The target is an anti-sigma factor antagonist, or possibly one domain of it: MDIKVHVRESDDDAYVVELGGEIDVYTSPKVKDAITELIDQGHYNLVINLEKVRYIDSTGLGVLIGGLKRVREHGGTVNLVCTNPQIKKIFDITGLVKIFGIYDDETGAQKAFA

The starting design is an 82-residue minibinder: RIVEEIGNREVKSKEELEKAVEELEKKLEEYFEENGIEYSKESYYDEELDFFVAVYSLPGFWAVLNIAVDGVIKIAIFPRRQ

Computed backbone of the complex, before any changes:
């Protein structure tokens, strides 16, 4: 039920939201707040690092989709870093791989903003 | 049954996509409301990809509907943990 959220700027004016733990109805507001704050500050190229996330449900996916929707309005996007095959499979099964770039590391995710 | 009918339906144009989105959202949400089923939804339409996704949170399970031009309509259903 706990989630760790760490926000930092990367080298190419992208921002990284590092997440650790489980994203569900109880923890997703913290994730949403972090994404919303970055967007409100004018940062529209976001990397959401899911490497340490071991569970995500509909509320977590909804937060990611909502963030994507907002940054797309400003010409930006959301890229994901995910190495856990169980989490990656959720994005495959749901078809969300069509709208989120999914990368094995942050370097790949950052280069995709080019 | 709704899943089976949807899974066989192919969408071949933007017009078909827009009609499918309207029809399916209406049918699903009317079903939930008529049966007193609480739900919430987050949805997104990507105009460049002609791709629609909706994530539904329901008691006991959650579902993702996606519709794409030149694709088959898909619904993925997941049990909730616990």
């Amino acid at each position: 039920m706990d989630i760790k959220v760490h926000v930092r700027e990367s080298d190419d004016d992208a921002y990284v939201v590092e997440l650790g733990g489980e994203i569900d109805v109880y923890t997703s507001p913290k994730v949403k707040d972090a994404i919303t704050e970055l967007i409100d500050q004018g940062h529209y190229n976001l990397v959401i690092n899911l490497e340490k996330v071991r569970y995500i449900d509909s509320t977590g996916l909804g937060v990611l989709i909502g963030g994507l929707k907002r940054v797309r309005e400003h010409g930006g996007t959301v890229n994901l870093v995910c190495t856990n095959p169980q989490i990656k499979k959720i994005f495959d099964i749901t078809g969300l791989v069509k709208i989120f770039g999914i990368y094995d590391d942050e370097t790949g995710a950052q280069k995709a903003f080019a | 049954r709704i899943v089976e009918e949807i899974g066989n339906r192919e969408v071949k144009s933007k017009e078909e996509l827009e009609k499918a989105v309207e029809e399916l959202e209406k049918k699903l949400e009317e079903y939930f409301e008529e049966n007193g089923i609480e739900y919430s939804k987050e949805s997104y339409y990507d105009e460049e990809l002609d791709f629609f996704v909706a994530v539904y949170s329901l008691p006991g399970f959650w579902a993702v509907l996606n519709i794409a031009v030149d694709g088959v309509i898909k619904i993925a259903i997941f049990p909730r943990r616990q």

The site is mostly helical. One stretch of the target, from S58 to R72, presents small residues (G62, G66), hydrophobic ones (L61, I65, L68) and positive ones (K69, R72). Beside it lies a largely nonpolar patch of I93, T94, G95, L96 and I99, with K98 at hand, while E22, Y55 and D57 sit in loops. The binder meets this surface with a four-stranded sheet and a loop near its C-terminus.

All structures and outcomes here are computed, with effects on binding predicted from modelled interfaces rather than measured. Each mutant is built on the best design so far and compared with it.

What does A76->L do in the binder's fourth strand?

Result: Predicted affinity is about the same, and the starting design stays. Alanine only grazes the target's I93. Leucine extends toward T94 too, but its contact with both is faint.

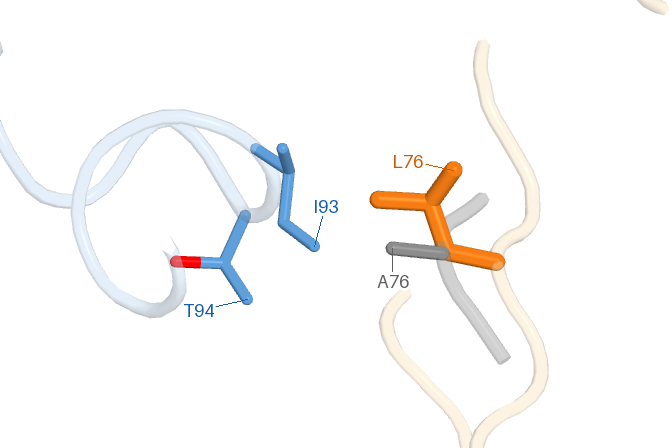
A76->L beside target I93 and T94, with the old side chain in gray, the new one in orange and target residues in blue, as in the other close-ups. The close-ups each come from a single predicted structure, whose polar contacts are dashed; the text goes by what most predictions agree on, which may be fewer bonds.

What if A76->L is paired with E42->R in the first strand?

Result: The mutant scores level with the start and is set aside. Arginine keeps the glutamate's packing against target G62 and I65 and adds G66, while L76 rests on target T94. However, R42 also brings its positive charge near the target's K32, which may offset the extra packing.

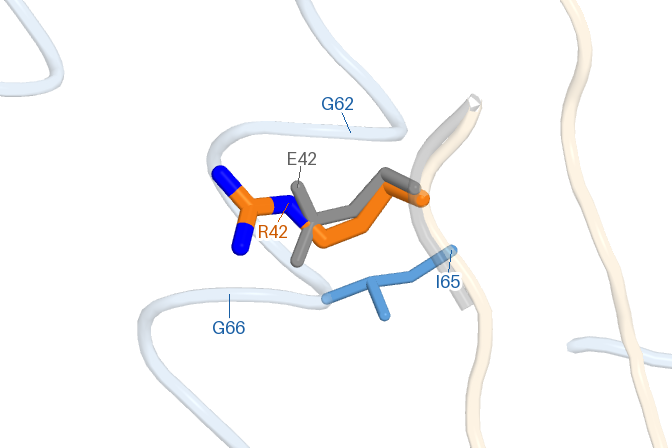
E42->R with target G62, I65 and G66.

How do F51->V in the second strand and R81->H in the C-terminal loop fare?

Result: There is no clear predicted change, so neither is kept. Valine still lies against target K98 and I99, as phenylalanine does. Histidine gives up the arginine's salt bridge to target E22, but stays against Y55 and gains a backbone hydrogen bond with it. In combination, at least, the smaller side chains seem tolerated.

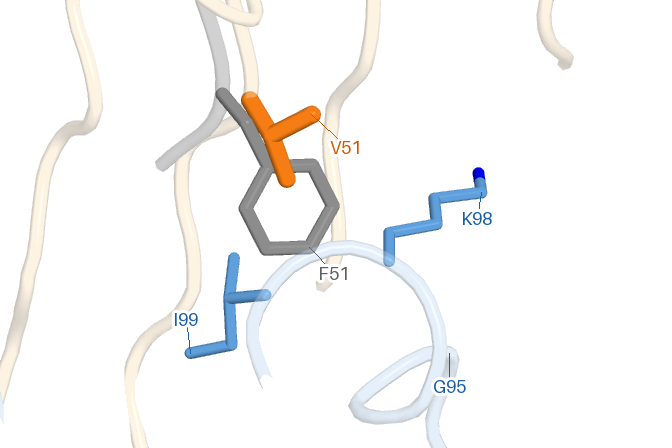
F51->V with target G95, K98 and I99.

What happens with W62->N in the third strand?

Result: The predicted loss is large, and the tryptophan stays. Its broad ring covers the target's D57, S58 and L61, a surface that small, polar asparagine probably cannot match. The mutant has no reliable modelled placement, so its contacts cannot be read.

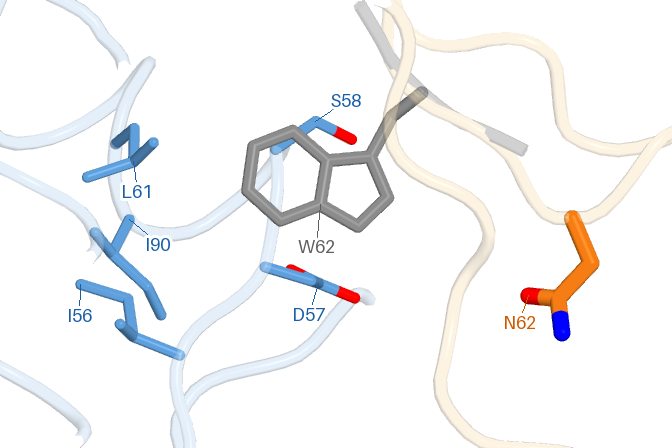
W62->N laid onto the earlier design's pose, with target I56, D57, S58, L61 and I90.

Further along that strand, what about A68->E?

Result: Predicted affinity is higher, and this becomes the best design so far. Alanine hardly reaches the target's K98, whereas glutamate lies along the lysine and forms a salt bridge with it. That pairing of length and opposite charge is the likely benefit, even though binder N66 loses its hydrogen bond to the backbone of target T94.

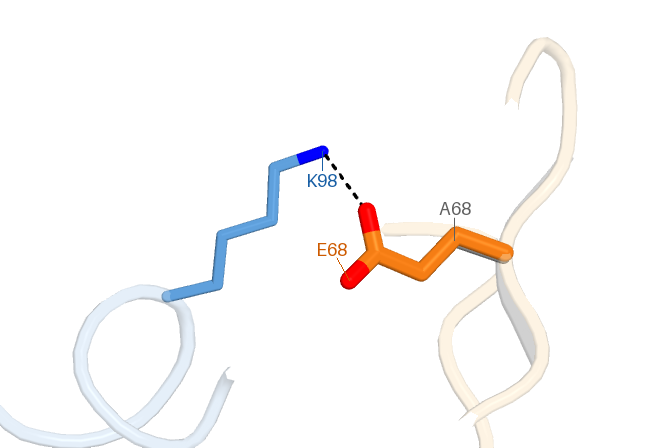
A68->E next to target K98.

What comes of E68->A together with F78->M in the fourth strand?

Result: This mutant scores below the best design so far, so E68 and F78 remain. Returning to alanine removes the salt bridge to target K98. Methionine touches target I93 but not T94, where the phenylalanine ring covers both. The previous mutant suggests that losing E68 explains at least part of the drop, and the methionine's share is unknown.

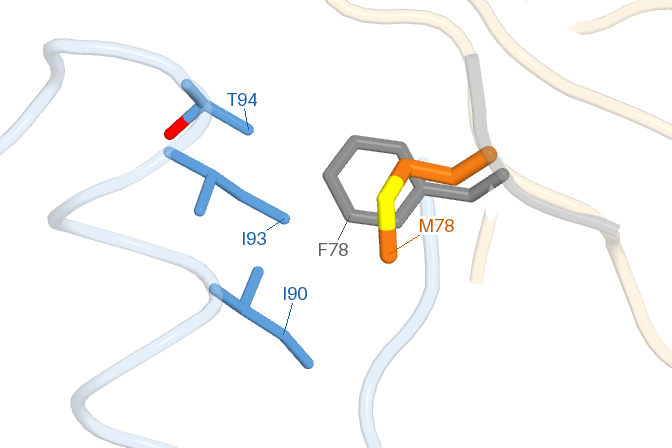
F78->M with target I90, I93 and T94.

How does the design respond to F51->Y and R81->E?

Result: Predicted affinity is lower, and both are dropped. Tyrosine stays against target K98 and I99 and hydrogen-bonds to the backbone of G95, but binder E68 stops packing on K98. Glutamate at 81 makes no lasting contact, where arginine holds onto target Y55. A negative charge may be unwelcome near the target's E22 and D57, though either replacement could be responsible.

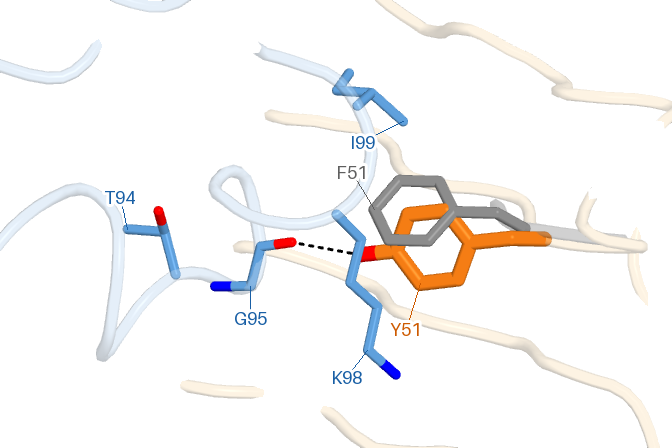
F51->Y with target T94, G95, K98 and I99.

What is the effect of W62->H?

Result: The mutant scores far below the best design so far and is discarded. Histidine keeps contact with target D57 and S58, even hydrogen-bonding to the serine, but misses L61. Binder E42 also loses a salt bridge that it makes with target K69 in the current model. A small polar ring appears to be a poor substitute for tryptophan's nonpolar area.

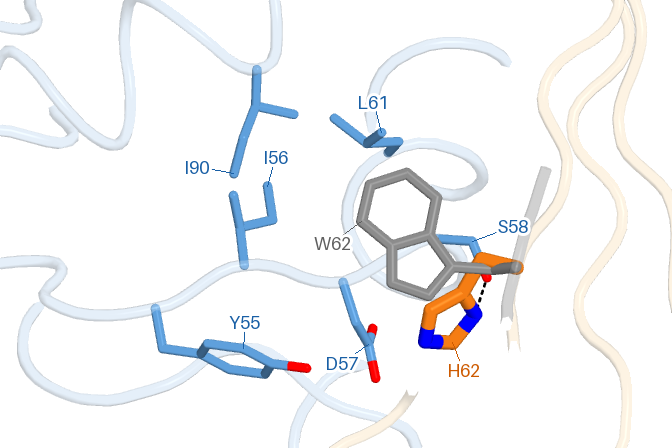
W62->H with target Y55, I56, D57, S58, L61 and I90.

In the C-terminal loop, what does R80->Y do?

Result: It brings a predicted gain and is carried forward alongside E68. Arginine forms a salt bridge with target D57 and a hydrogen bond with S58. Tyrosine trades these for packing against D57, and binder N66 regains its hydrogen bond to the target's T94 backbone. Exposed salt bridges compete with water and can be worth little, so a ring may serve better here, though the contacts alone do not settle why.

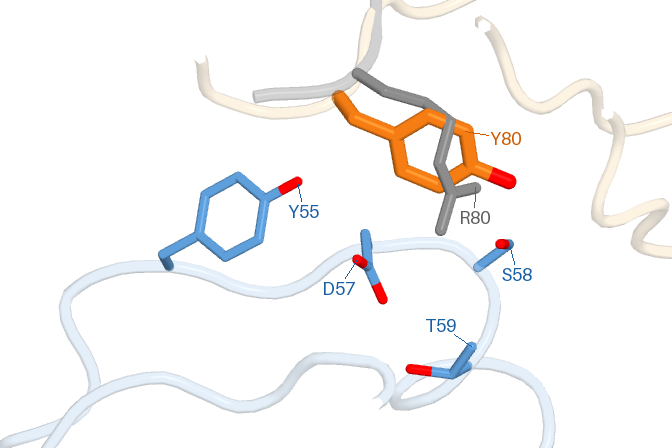
R80->Y with target Y55, D57, S58 and T59.

Back in the second strand, how does F51->W fare?

Result: Predicted affinity falls, so F51 stays. Tryptophan adds target L96 to the phenylalanine's contacts with G95, K98 and I99, and binder L49 now touches K98. But binder E68 loses its packing on that lysine, as it does in the mutant containing Y51. A larger ring may crowd this neighboring interaction.

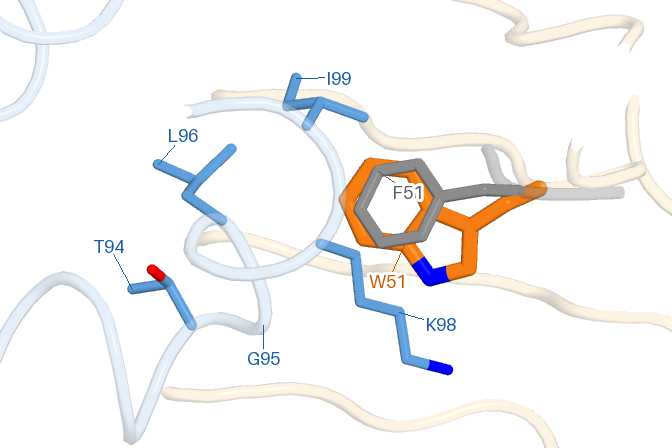
F51->W with target T94, G95, L96, K98 and I99.

What about Y44->I in the first strand, combined with A76->L?

Result: The pair scores above the best design so far, and both are kept. Isoleucine retains the tyrosine's contacts with target L68, K69 and I99 and adds I65, which Y44 touches in the starting model but not in the current one. L76 now packs against target I93 and T94. Both put aliphatic side chains on largely nonpolar surface. A76->L alone made no clear difference earlier, but the background has changed and Y44->I is not tested alone, so the credit stays with the pair.

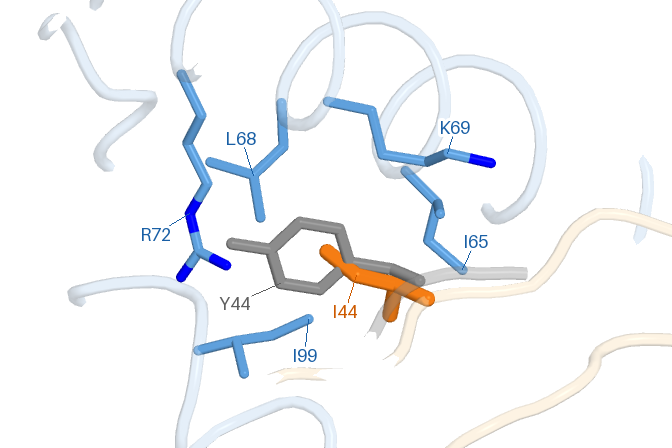
Y44->I with target I65, L68, K69, R72 and I99.

What follows from W62->I?

Result: Predicted affinity is much lower, and W62 is retained. Isoleucine touches target D57 and S58 but falls short of L61. Packing also slips elsewhere, between binder I44 and target I99, binder E68 and target K98, and binder L76 and target T94. Taken with asparagine and histidine, this suggests that the position needs tryptophan's size and reach, beyond simply being hydrophobic.

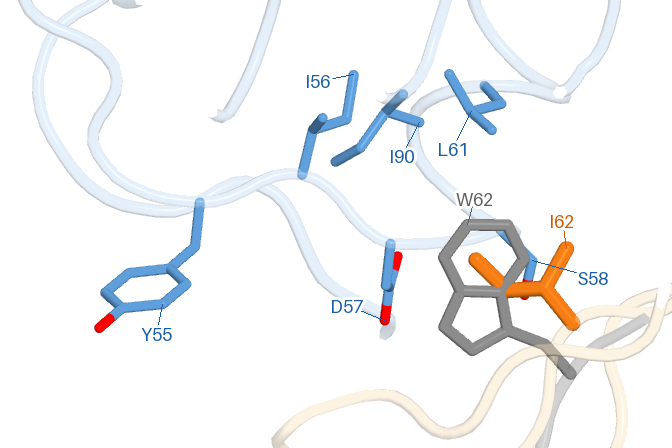
W62->I with target Y55, I56, D57, S58, L61 and I90.

How do K74->A in the fourth strand and Y80->K in the loop perform?

Result: Together they give a large predicted loss, and neither is adopted. Alanine gives up the slight contact K74 has with target I93, and binder L76 comes off target T94. Lysine at 80 only skims target Y55, D57 and S58, with no salt bridge to replace the tyrosine's packing. This fits the earlier preference for a ring over a positive charge, but K74->A may contribute too.

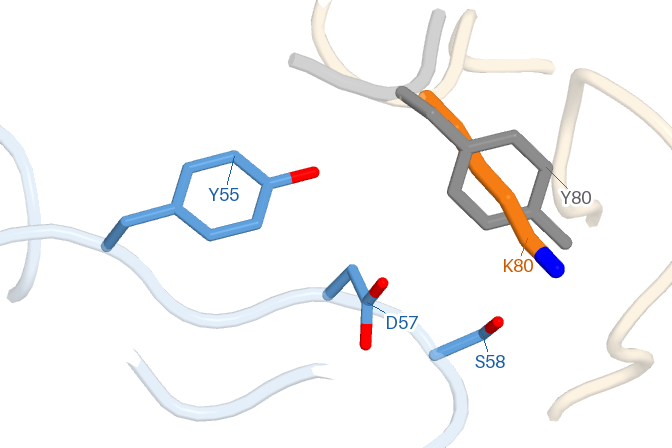
Y80->K with target Y55, D57 and S58.

What does E42->T do in the first strand?

Result: Predicted affinity holds roughly steady, and E42 stays. Threonine preserves the packing on target G62 and I65 but loses the salt bridge to K69. That bridge therefore seems dispensable.

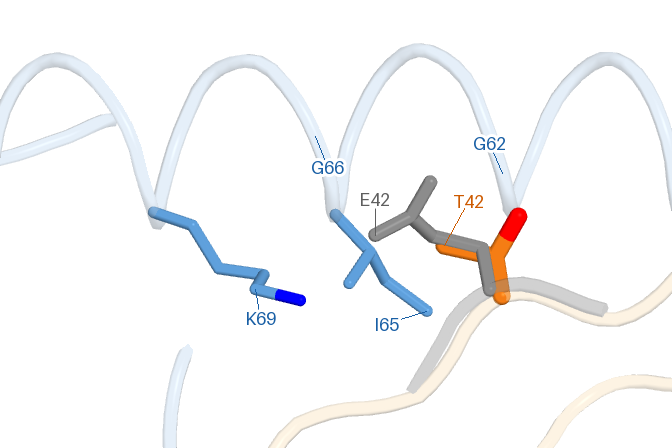
E42->T with target G62, I65, G66 and K69.

And Y56->R in the second strand?

Result: It scores far below the best design so far and is rejected. Tyrosine only brushes target S58, and the mutant cannot be placed on the target with confidence, so direct contacts do not explain the drop. Y56 may support the binder's own fold, which a charged side chain could disturb.

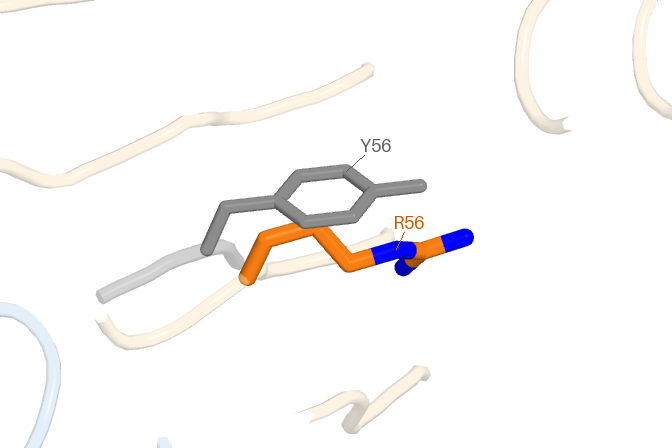
Y56->R laid onto the earlier design's pose, with no target residue close enough to draw.

What happens with V64->H in the third strand and P79->V in the loop?

Result: Predicted affinity drops sharply, so both original residues remain. V64 packs against target T94, while P79 is only in marginal contact with target Y55. The mutant yields no trustworthy pose. A bulkier, polar histidine may fit badly against T94, or losing proline may loosen the loop carrying Y80 and R81, and these effects cannot be separated.

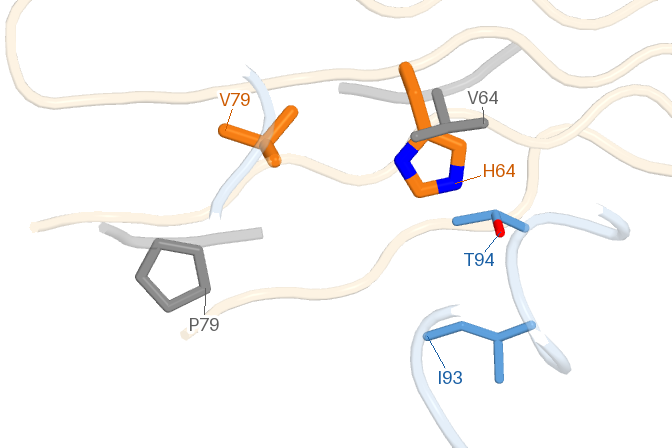
V64->H and P79->V with target I93 and T94.

At the binder's N-terminus, what does R1->G do?

Result: Predicted affinity is higher, and the replacement is kept. Neither arginine nor glycine makes a stable contact with the target, so the interface contacts offer no explanation.

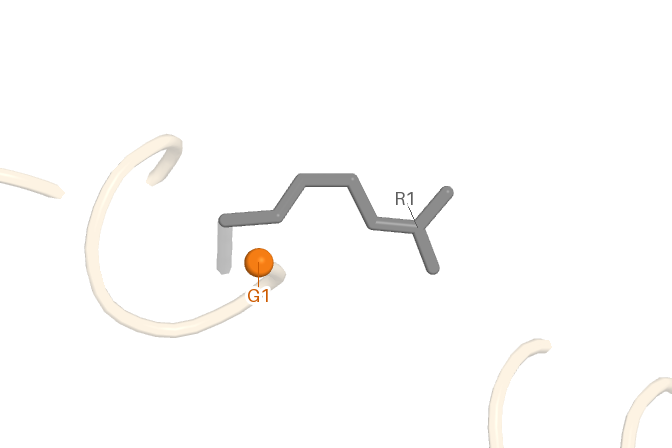
R1->G, with no target residue close enough to draw.

That mutant is the best design overall. It carries R1->G, Y44->I, A68->E, A76->L and R80->Y, has a confidently modelled interface, and scores far above the start in predicted binding.

Its sequence is: GIVEEIGNREVKSKEELEKAVEELEKKLEEYFEENGIEYSKESIYDEELDFFVAVYSLPGFWAVLNIEVDGVIKILIFPYRQ

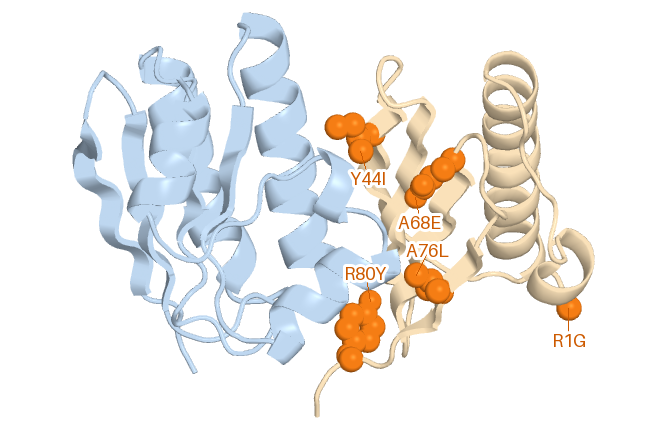
The final complex, with the target in pale blue, the binder in pale orange and side chains that differ from the start as orange spheres.

For this target, the predictions favor a sheet with a nonpolar face and complementary charges around it. The clearest preference is for tryptophan at binder position 62, spanning target D57, S58 and L61. They also favor glutamate at 68 to pair with target K98, and tyrosine at 80 against target D57. I44 and L76 are favored as a pair, the first against target I65, L68, K69 and I99, the second against target I93 and T94. Binder V64 and F78 add to the packing around that threonine, and a moderate hydrophobic side chain at 51, such as phenylalanine, suits target K98 and I99. Binder D46 and R81 form modelled salt bridges with target R72 and E22, though their value is not isolated, and position 42 appears tolerant.

The predictions argue against smaller side chains at binder position 62, tryptophan at 51, and arginine in place of Y56, despite its slight contact with the target. Tyrosine at 51, glutamate at 81, methionine at 78, alanine at 74, lysine at 80, histidine at 64 and valine at 79 also call for caution, although each loses only as part of a pair.